User: The target is the regulatory chain of a bacterial aspartate carbamoyltransferase: MLEVTSIRKGIVLDHISSGNGLKIFNKLMLDRVDYPVVLLMNVSSKQMGRKDIIKIENNIDIDLDFLGLIDHHITVNVIEDNKIVSKKKVEIPKKVKGIFSCHNPRCITNFDDYVKPTFHLVSEKTLEYKCSYCEEITKYKL

The starting binder is a nanobody, numbered sequentially along its chain: EVQLVESGGGLVQAGGSLRLSCVASGITVSDHRMAWYRQPPGNERDWVATIGPGFINYADSVKGRFTVSRDNAKNTLYLQMNSLEPEDTATYYCWDYNSRIWGQGTLVTVSS

A model of the two together, with the target as the first chain:
Amino acid sequence: MLEVTSIRKGIVLDHISSGNGLKIFNKLMLDRVDYPVVLLMNVSSKQMGRKDIIKIENNIDIDLDFLGLIDHHITVNVIEDNKIVSKKKVEIPKKVKGIFSCHNPRCITNFDDYVKPTFHLVSEKTLEYKCSYCEEITKYKL
Amino acid sequence: EVQLVESGGGLVQAGGSLRLSCVASGITVSDHRMAWYRQPPGNERDWVATIGPGFINYADSVKGRFTVSRDNAKNTLYLQMNSLEPEDTATYYCWDYNSRIWGQGTLVTVSS
Repeated sequence: MLEVTSIRKGIVLDHISSGNGLKIFNKLMLDRVDYPVVLLMNVSSKQMGRKDIIKIENNIDIDLDFLGLIDHHITVNVIEDNKIVSKKKVEIPKKVKGIFSCHNPRCITNFDDYVKPTFHLVSEKTLEYKCSYCEEITKYKL
Repeated sequence: EVQLVESGGGLVQAGGSLRLSCVASGITVSDHRMAWYRQPPGNERDWVATIGPGFINYADSVKGRFTVSRDNAKNTLYLQMNSLEPEDTATYYCWDYNSRIWGQGTLVTVSS
């Protein structure tokens, strides 16, 4: 049985779908930080059967919409003084602004400094988004 | 070709502030994982901060004092440095993880 010490201050990403923990770990570049990080893979979960968990001993600034593009099952727990002070469930974002550029090279958002790329969810099943400016359909890919 | 050009370095008194800029060409800053590193005189490059799609991460030694940001329209990465200390003296480098390209660096000297 694996035992892991609780953290005093930081963030716990819980209820990560099994297999997504390593992807998130790499996307957040947690192998390149100067504070402790724990990745638990394929542990038992009453909610999900199996899950991954990431424990981060620092208050990293993570956009919940970014996490939702990857895995909307995630619960983000903020820890201070060994206590959960905030608990938020990640959701599939309905609108995404400014996180990534439009893939259409002719989109005005790639040429006009005052126009930020904006995407609206068109299918939760396929995680497809529509650009608000050029109307191209795309998927966010890791 | 990918180029990263840092600017904004200089001499500043302890407690002061500076903003560094890294202008990119050949990449789209908003799509990349990019970082600031610094190399104190005679020492190895140390990680300072990383910014990527949906996250920002800081070294413990600079958290609360330094802020990374980017301006997608200008294709520029910034490092706002506040409450500077003599130990912040270093050449500061911009790094792009996706293309594995360094800038040439900009020198910051913090006097006591």

Where do they meet?

Advisor: The site spans the target's Lys27 to Tyr35, Asn58 to Asp63 and the area around Ser101, mixing nonpolar side chains with charged ones. The binder's CDR2 pairs backbone to backbone with target Asp61 and Asp63, with CDR1, CDR3 and framework residues alongside. All structures here are computed, and each mutation's effect is inferred from a modelled interface rather than measured.

User: What does glutamate in place of the binder's Tyr58 do?

Advisor: It is predicted to bind far worse. This CDR2 tyrosine only grazes target Asp34 and Tyr35, and the variant has no reliable placement. A negative charge near Asp34 may be unwelcome, or the ring may support the loop.

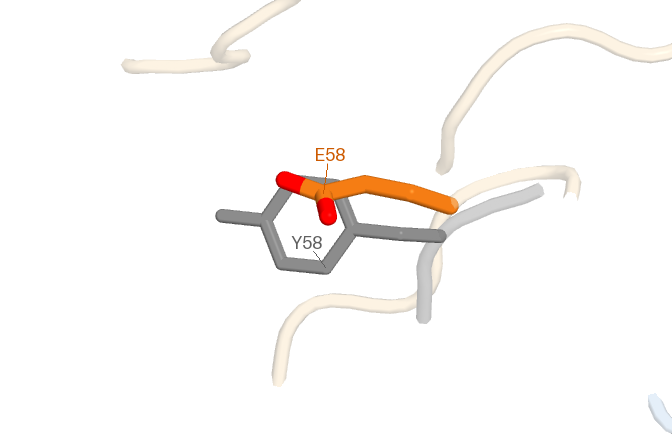
Glutamate (orange) replaces Tyr58 (gray), with no target residue, otherwise drawn in blue, close enough to show. Only one of the repeated predictions is pictured each time, with dashes for its possible hydrogen bonds; the description keeps to bonds found in a majority of the models.

User: And methionine in place of Phe55, also in CDR2?

Advisor: That is expected to hurt badly. Phenylalanine rests against target Lys27, Leu28 and Met29, whereas the methionine variant cannot be positioned with confidence. A flexible chain probably substitutes poorly for the flat ring.

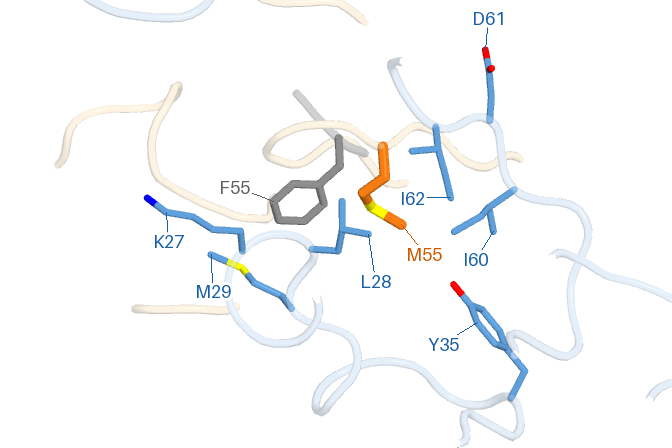
Methionine replaces Phe55, shown with target Lys27, Leu28 and Met29.

User: Serine in place of Thr50?

Advisor: This variant is a better predicted binder and becomes the running best. Threonine at this CDR2 position just brushes target Met29, while serine sits against it. Binder Arg33 gains a hydrogen bond to the target's Asn26 backbone, binder Trp47 and Asn57 settle against target Tyr35, and binder Asp60 no longer crowds the like charge of target Asp34. Removing a methyl group may let the surfaces fit more closely.

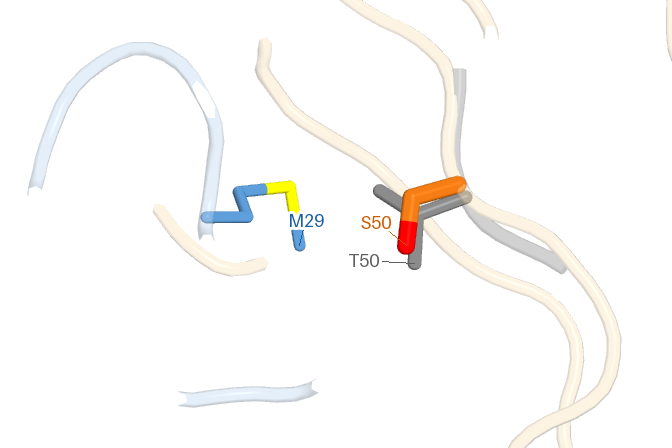
Serine replaces Thr50 beside target Met29.

User: Valine in place of Pro53?

Advisor: Predicted binding drops sharply. The proline lightly touches target Phe66 and Ile99, and with valine no dependable complex emerges. Proline's restricted backbone may hold the CDR2 turn in shape.

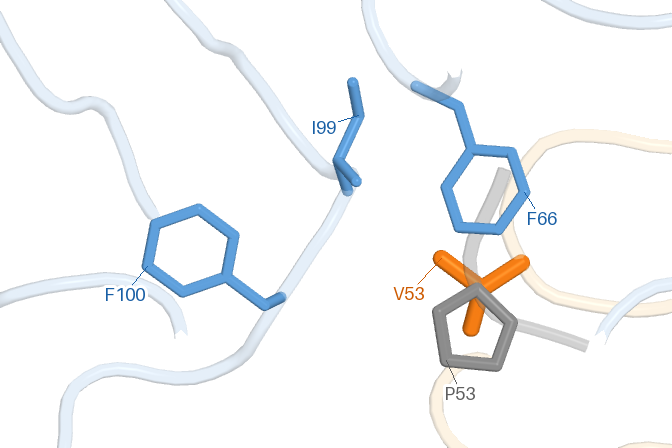
Valine replaces Pro53 near target Phe66, Ile99 and Phe100.

User: What about methionine in place of Asn57?

Advisor: It is a much poorer predicted binder, with an uncertain placement. This CDR2 asparagine hydrogen-bonds to target Tyr35 and lies against both that ring and Ile60. Methionine is longer and lacks the amide, which probably spoils that arrangement.

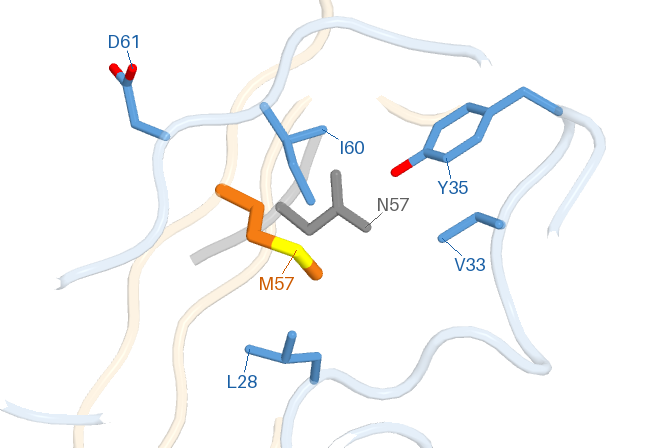
Methionine replaces Asn57 near target Tyr35 and Ile60.

User: Isoleucine in place of Pro53?

Advisor: This is predicted to diminish binding greatly. Isoleucine makes fuller contact with target Phe66 and Ile99 than proline does, so the contacts don't explain the loss. Taken with the valine result, it suggests that proline's shape matters more than added nonpolar surface.

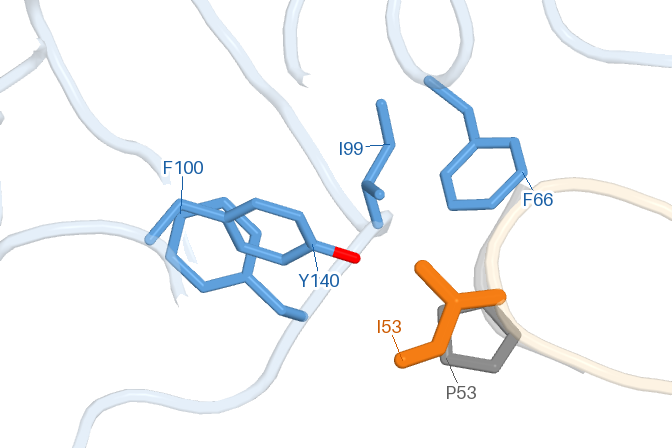
Isoleucine replaces Pro53 beside target Phe66 and Ile99.

User: Lysine in place of the binder's Asp31, in CDR1?

Advisor: The variant is predicted to bind much worse. Aspartate accepts a hydrogen bond from target Ser101, and the lysine version finds no trustworthy position. Its long, positive side chain cannot act as that acceptor, a likely cause.

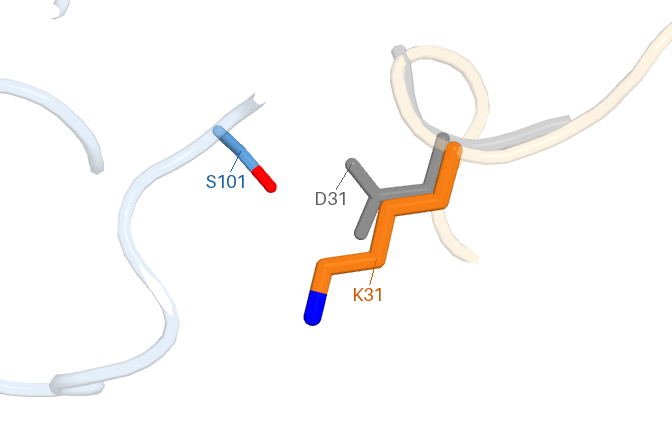
Lysine replaces binder Asp31 near target Ser101, with the variant laid onto the earlier pose.

User: Threonine in place of Gly54?

Advisor: Expect it to hurt predicted binding severely. The glycine's backbone hydrogen-bonds to that of target Asp63, while the threonine variant's placement is unresolved. A branched side chain may crowd the pairing or disfavor a bend that glycine adopts easily.

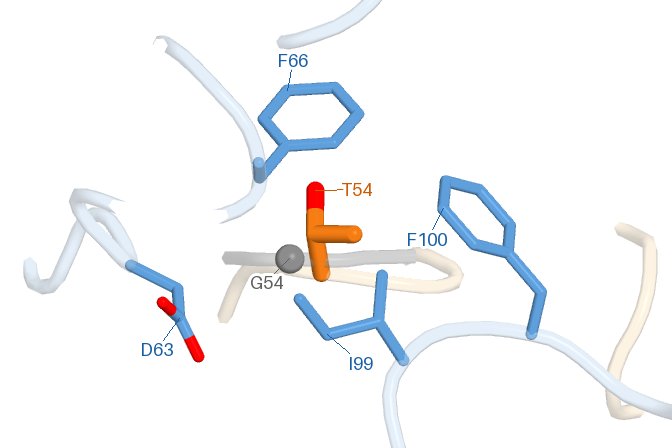
Threonine replaces Gly54 near target Asp63 and Phe66, with the variant laid onto the earlier pose.

User: How does tyrosine in place of Arg33 fare?

Advisor: It is a poorer predicted binder. Both side chains lie against target Lys27 and Met29 from CDR1, but tyrosine loses arginine's hydrogen bond to the Asn26 backbone. Binder Asn57 also loses its packing against target Tyr35, while binder Ala73 meets target Asp113. Arginine's reach to the target backbone seems useful.

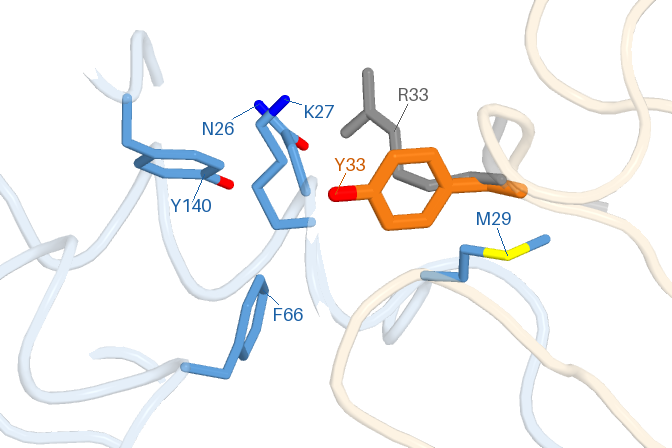
Tyrosine replaces Arg33 near target Asn26, Lys27 and Met29.

User: Asparagine in place of Phe55?

Advisor: Binding is predicted to be far worse, and no convincing pose forms. A small polar amide probably cannot cover target Lys27, Leu28 and Met29 as the ring does.

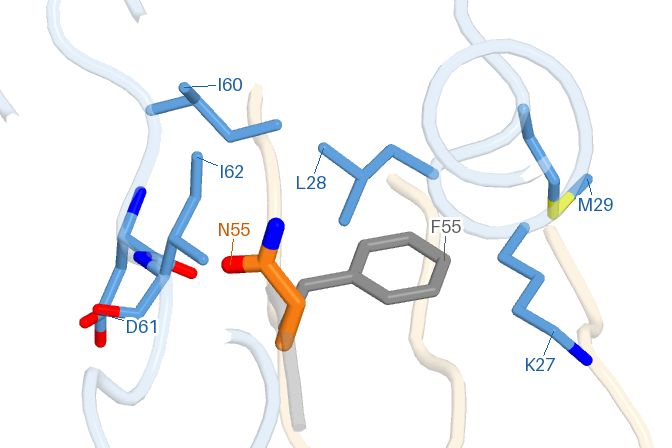
Asparagine replaces Phe55 near target Lys27, Leu28 and Met29, with the variant laid onto the earlier pose.

User: Asparagine in place of Ile56?

Advisor: Predicted binding is about the same, so the running best keeps isoleucine. Either residue pairs with target Asp61 through the CDR2 backbone, which may explain the tolerance. Binder Ser30 gains a hydrogen bond to target Ser101, to no evident benefit.

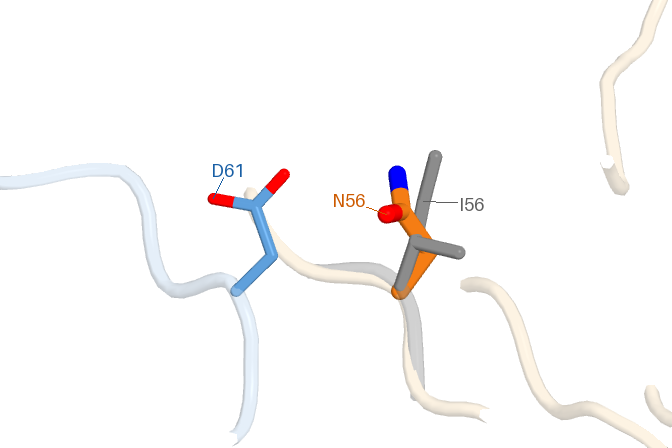
Asparagine replaces Ile56 beside target Asp61.

User: Lysine in place of Tyr97, in CDR3?

Advisor: It is predicted to boost binding and joins Ser50 in the running best. Lysine keeps tyrosine's contact with target Met29, and binder Arg33 shifts its hydrogen bond from the target's Asn26 backbone to that of Lys27. A positive charge may suit the nearby target Asp31, though these contacts don't establish why the variant gains.

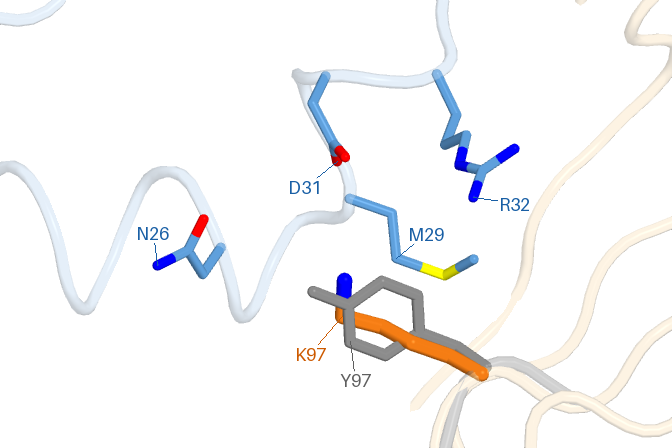
Lysine replaces Tyr97 near target Met29, Asp31 and Arg32.

User: With Lys97 present, what about methionine in place of Phe55?

Advisor: Again it is a far poorer predicted binder. The ring's contacts with target Lys27, Leu28 and Met29 give way to an uncertain pose, so Ser50 and Lys97 do not compensate.

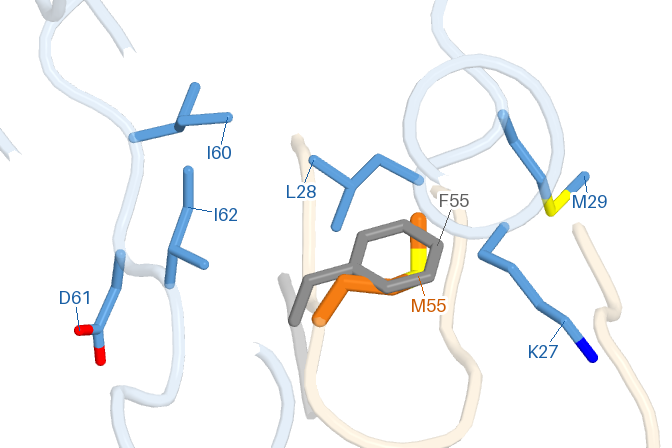
Methionine replaces Phe55 near target Lys27, Leu28, Met29 and Ile62.

User: Serine in place of His32?

Advisor: This mutation is expected to help, and the running best takes it on. Neither residue makes lasting contact with the target, so contacts offer no explanation. Lying between binder Asp31 and Arg33, serine might influence how CDR1 presents them.

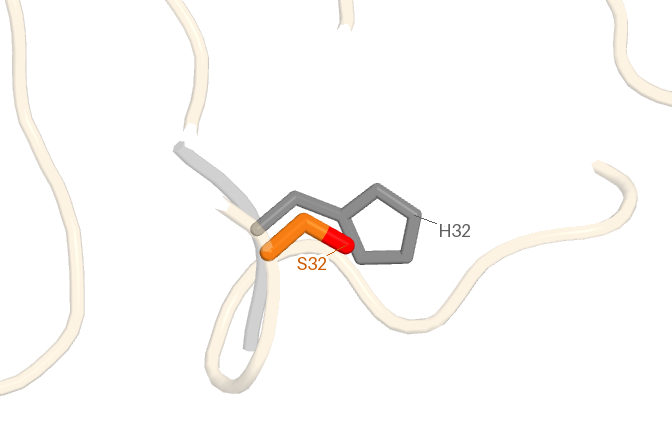
Serine replaces His32, with no target residue close enough to show.

User: And restoring tyrosine in place of Lys97?

Advisor: It makes little difference to predicted binding, and lysine stays. In the running best, lysine touches target Asn26 and Met29 and forms a salt bridge with target Asp31, whereas tyrosine rests on Met29 and Arg32. Binder Arg33 regains its bond to the target's Asn26 backbone and eases away from Lys27's positive charge, while binder Pro53 loses contact with target Ile99. These exchanges may cancel, leaving lysine's advantage in doubt once Ser32 is present.

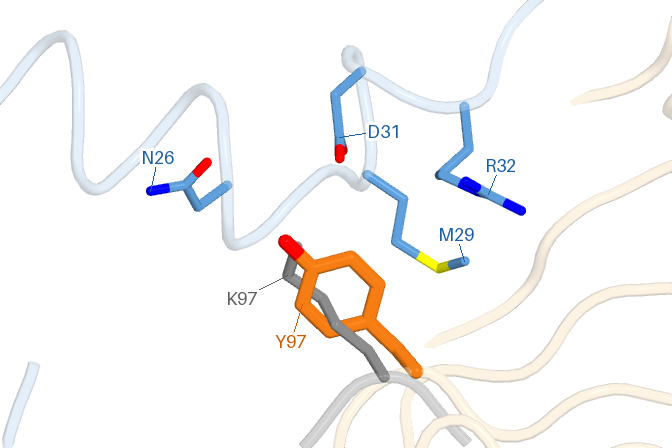
Tyrosine replaces Lys97 near target Met29, Asp31 and Arg32.

User: Valine in place of Ile56?

Advisor: It is predicted to bind about as well, and isoleucine remains. Valine keeps the backbone bond to target Asp61 and also nestles against that residue. As with asparagine, the backbone appears to do the work.

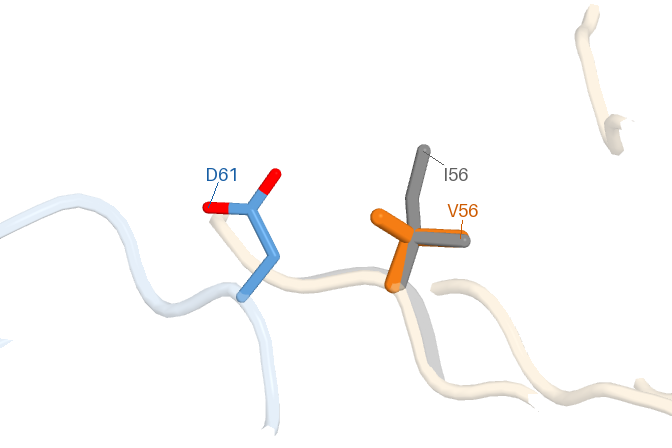
Valine replaces Ile56 beside target Asp61.

User: Tyrosine in place of Phe55?

Advisor: This is expected to hurt substantially. Tyrosine keeps the contacts with target Lys27, Leu28 and Met29 and adds a hydrogen bond to the Lys27 backbone, but binder Asn57 loses its packing against target Tyr35. The hydroxyl may be costly to bury or may nudge CDR2 out of position.

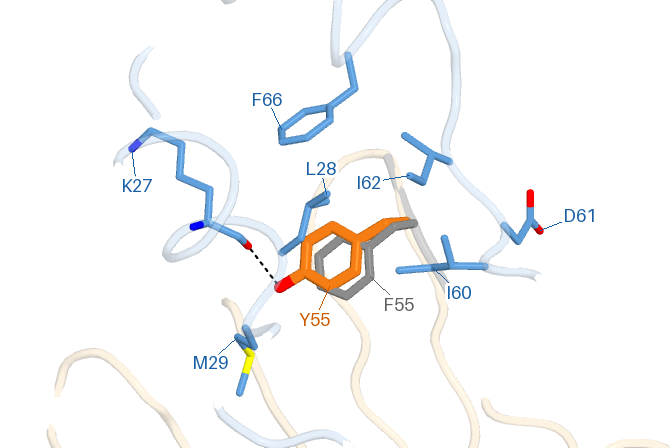
Tyrosine replaces Phe55 beside target Lys27, Leu28 and Met29.

User: Which design comes out best overall?

Advisor: The one carrying Ser32, Ser50 and Lys97, which is predicted to bind far better than the start and has a confidently modelled interface: EVQLVESGGGLVQAGGSLRLSCVASGITVSDSRMAWYRQPPGNERDWVASIGPGFINYADSVKGRFTVSRDNAKNTLYLQMNSLEPEDTATYYCWDKNSRIWGQGTLVTVSS

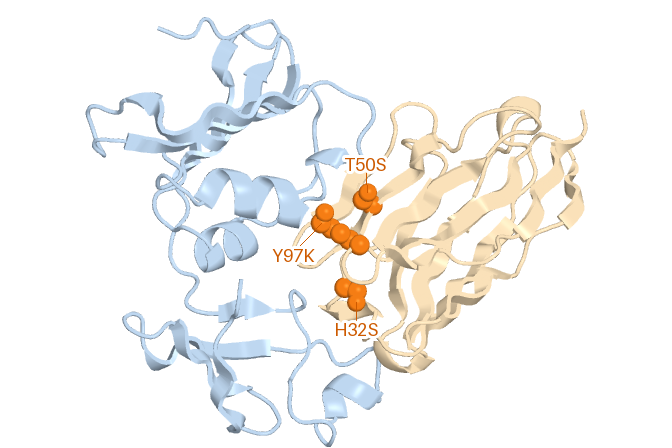
The final complex shows the target in pale blue, the binder in pale orange and the changed side chains as orange spheres.

User: What does this target want from a binder?

Advisor: The predictions favor a CDR2 that pairs its backbone with target Asp61 and Asp63. They prefer proline at binder position 53, glycine at 54, a plain phenyl ring at 55 against target Lys27 to Met29, and asparagine at 57 for target Tyr35. In CDR1 they favor Asp31 for target Ser101 and Arg33 along target Lys27 and Met29. The framework's Trp47 covers target Arg32 to Tyr35, though it is untested.

Serine is preferred at binder position 50, beside target Met29, and at 32, for unclear reasons. Position 97 accommodates lysine or tyrosine against Met29, and 56 tolerates isoleucine, valine or asparagine.

The predictions argue against branched residues at 53 or 54, methionine, asparagine or tyrosine at 55, methionine at 57, glutamate at 58, lysine at 31 and tyrosine at 33. An added contact alone is no sign of better predicted binding here, and preserving the fit of CDR2 appears to matter more.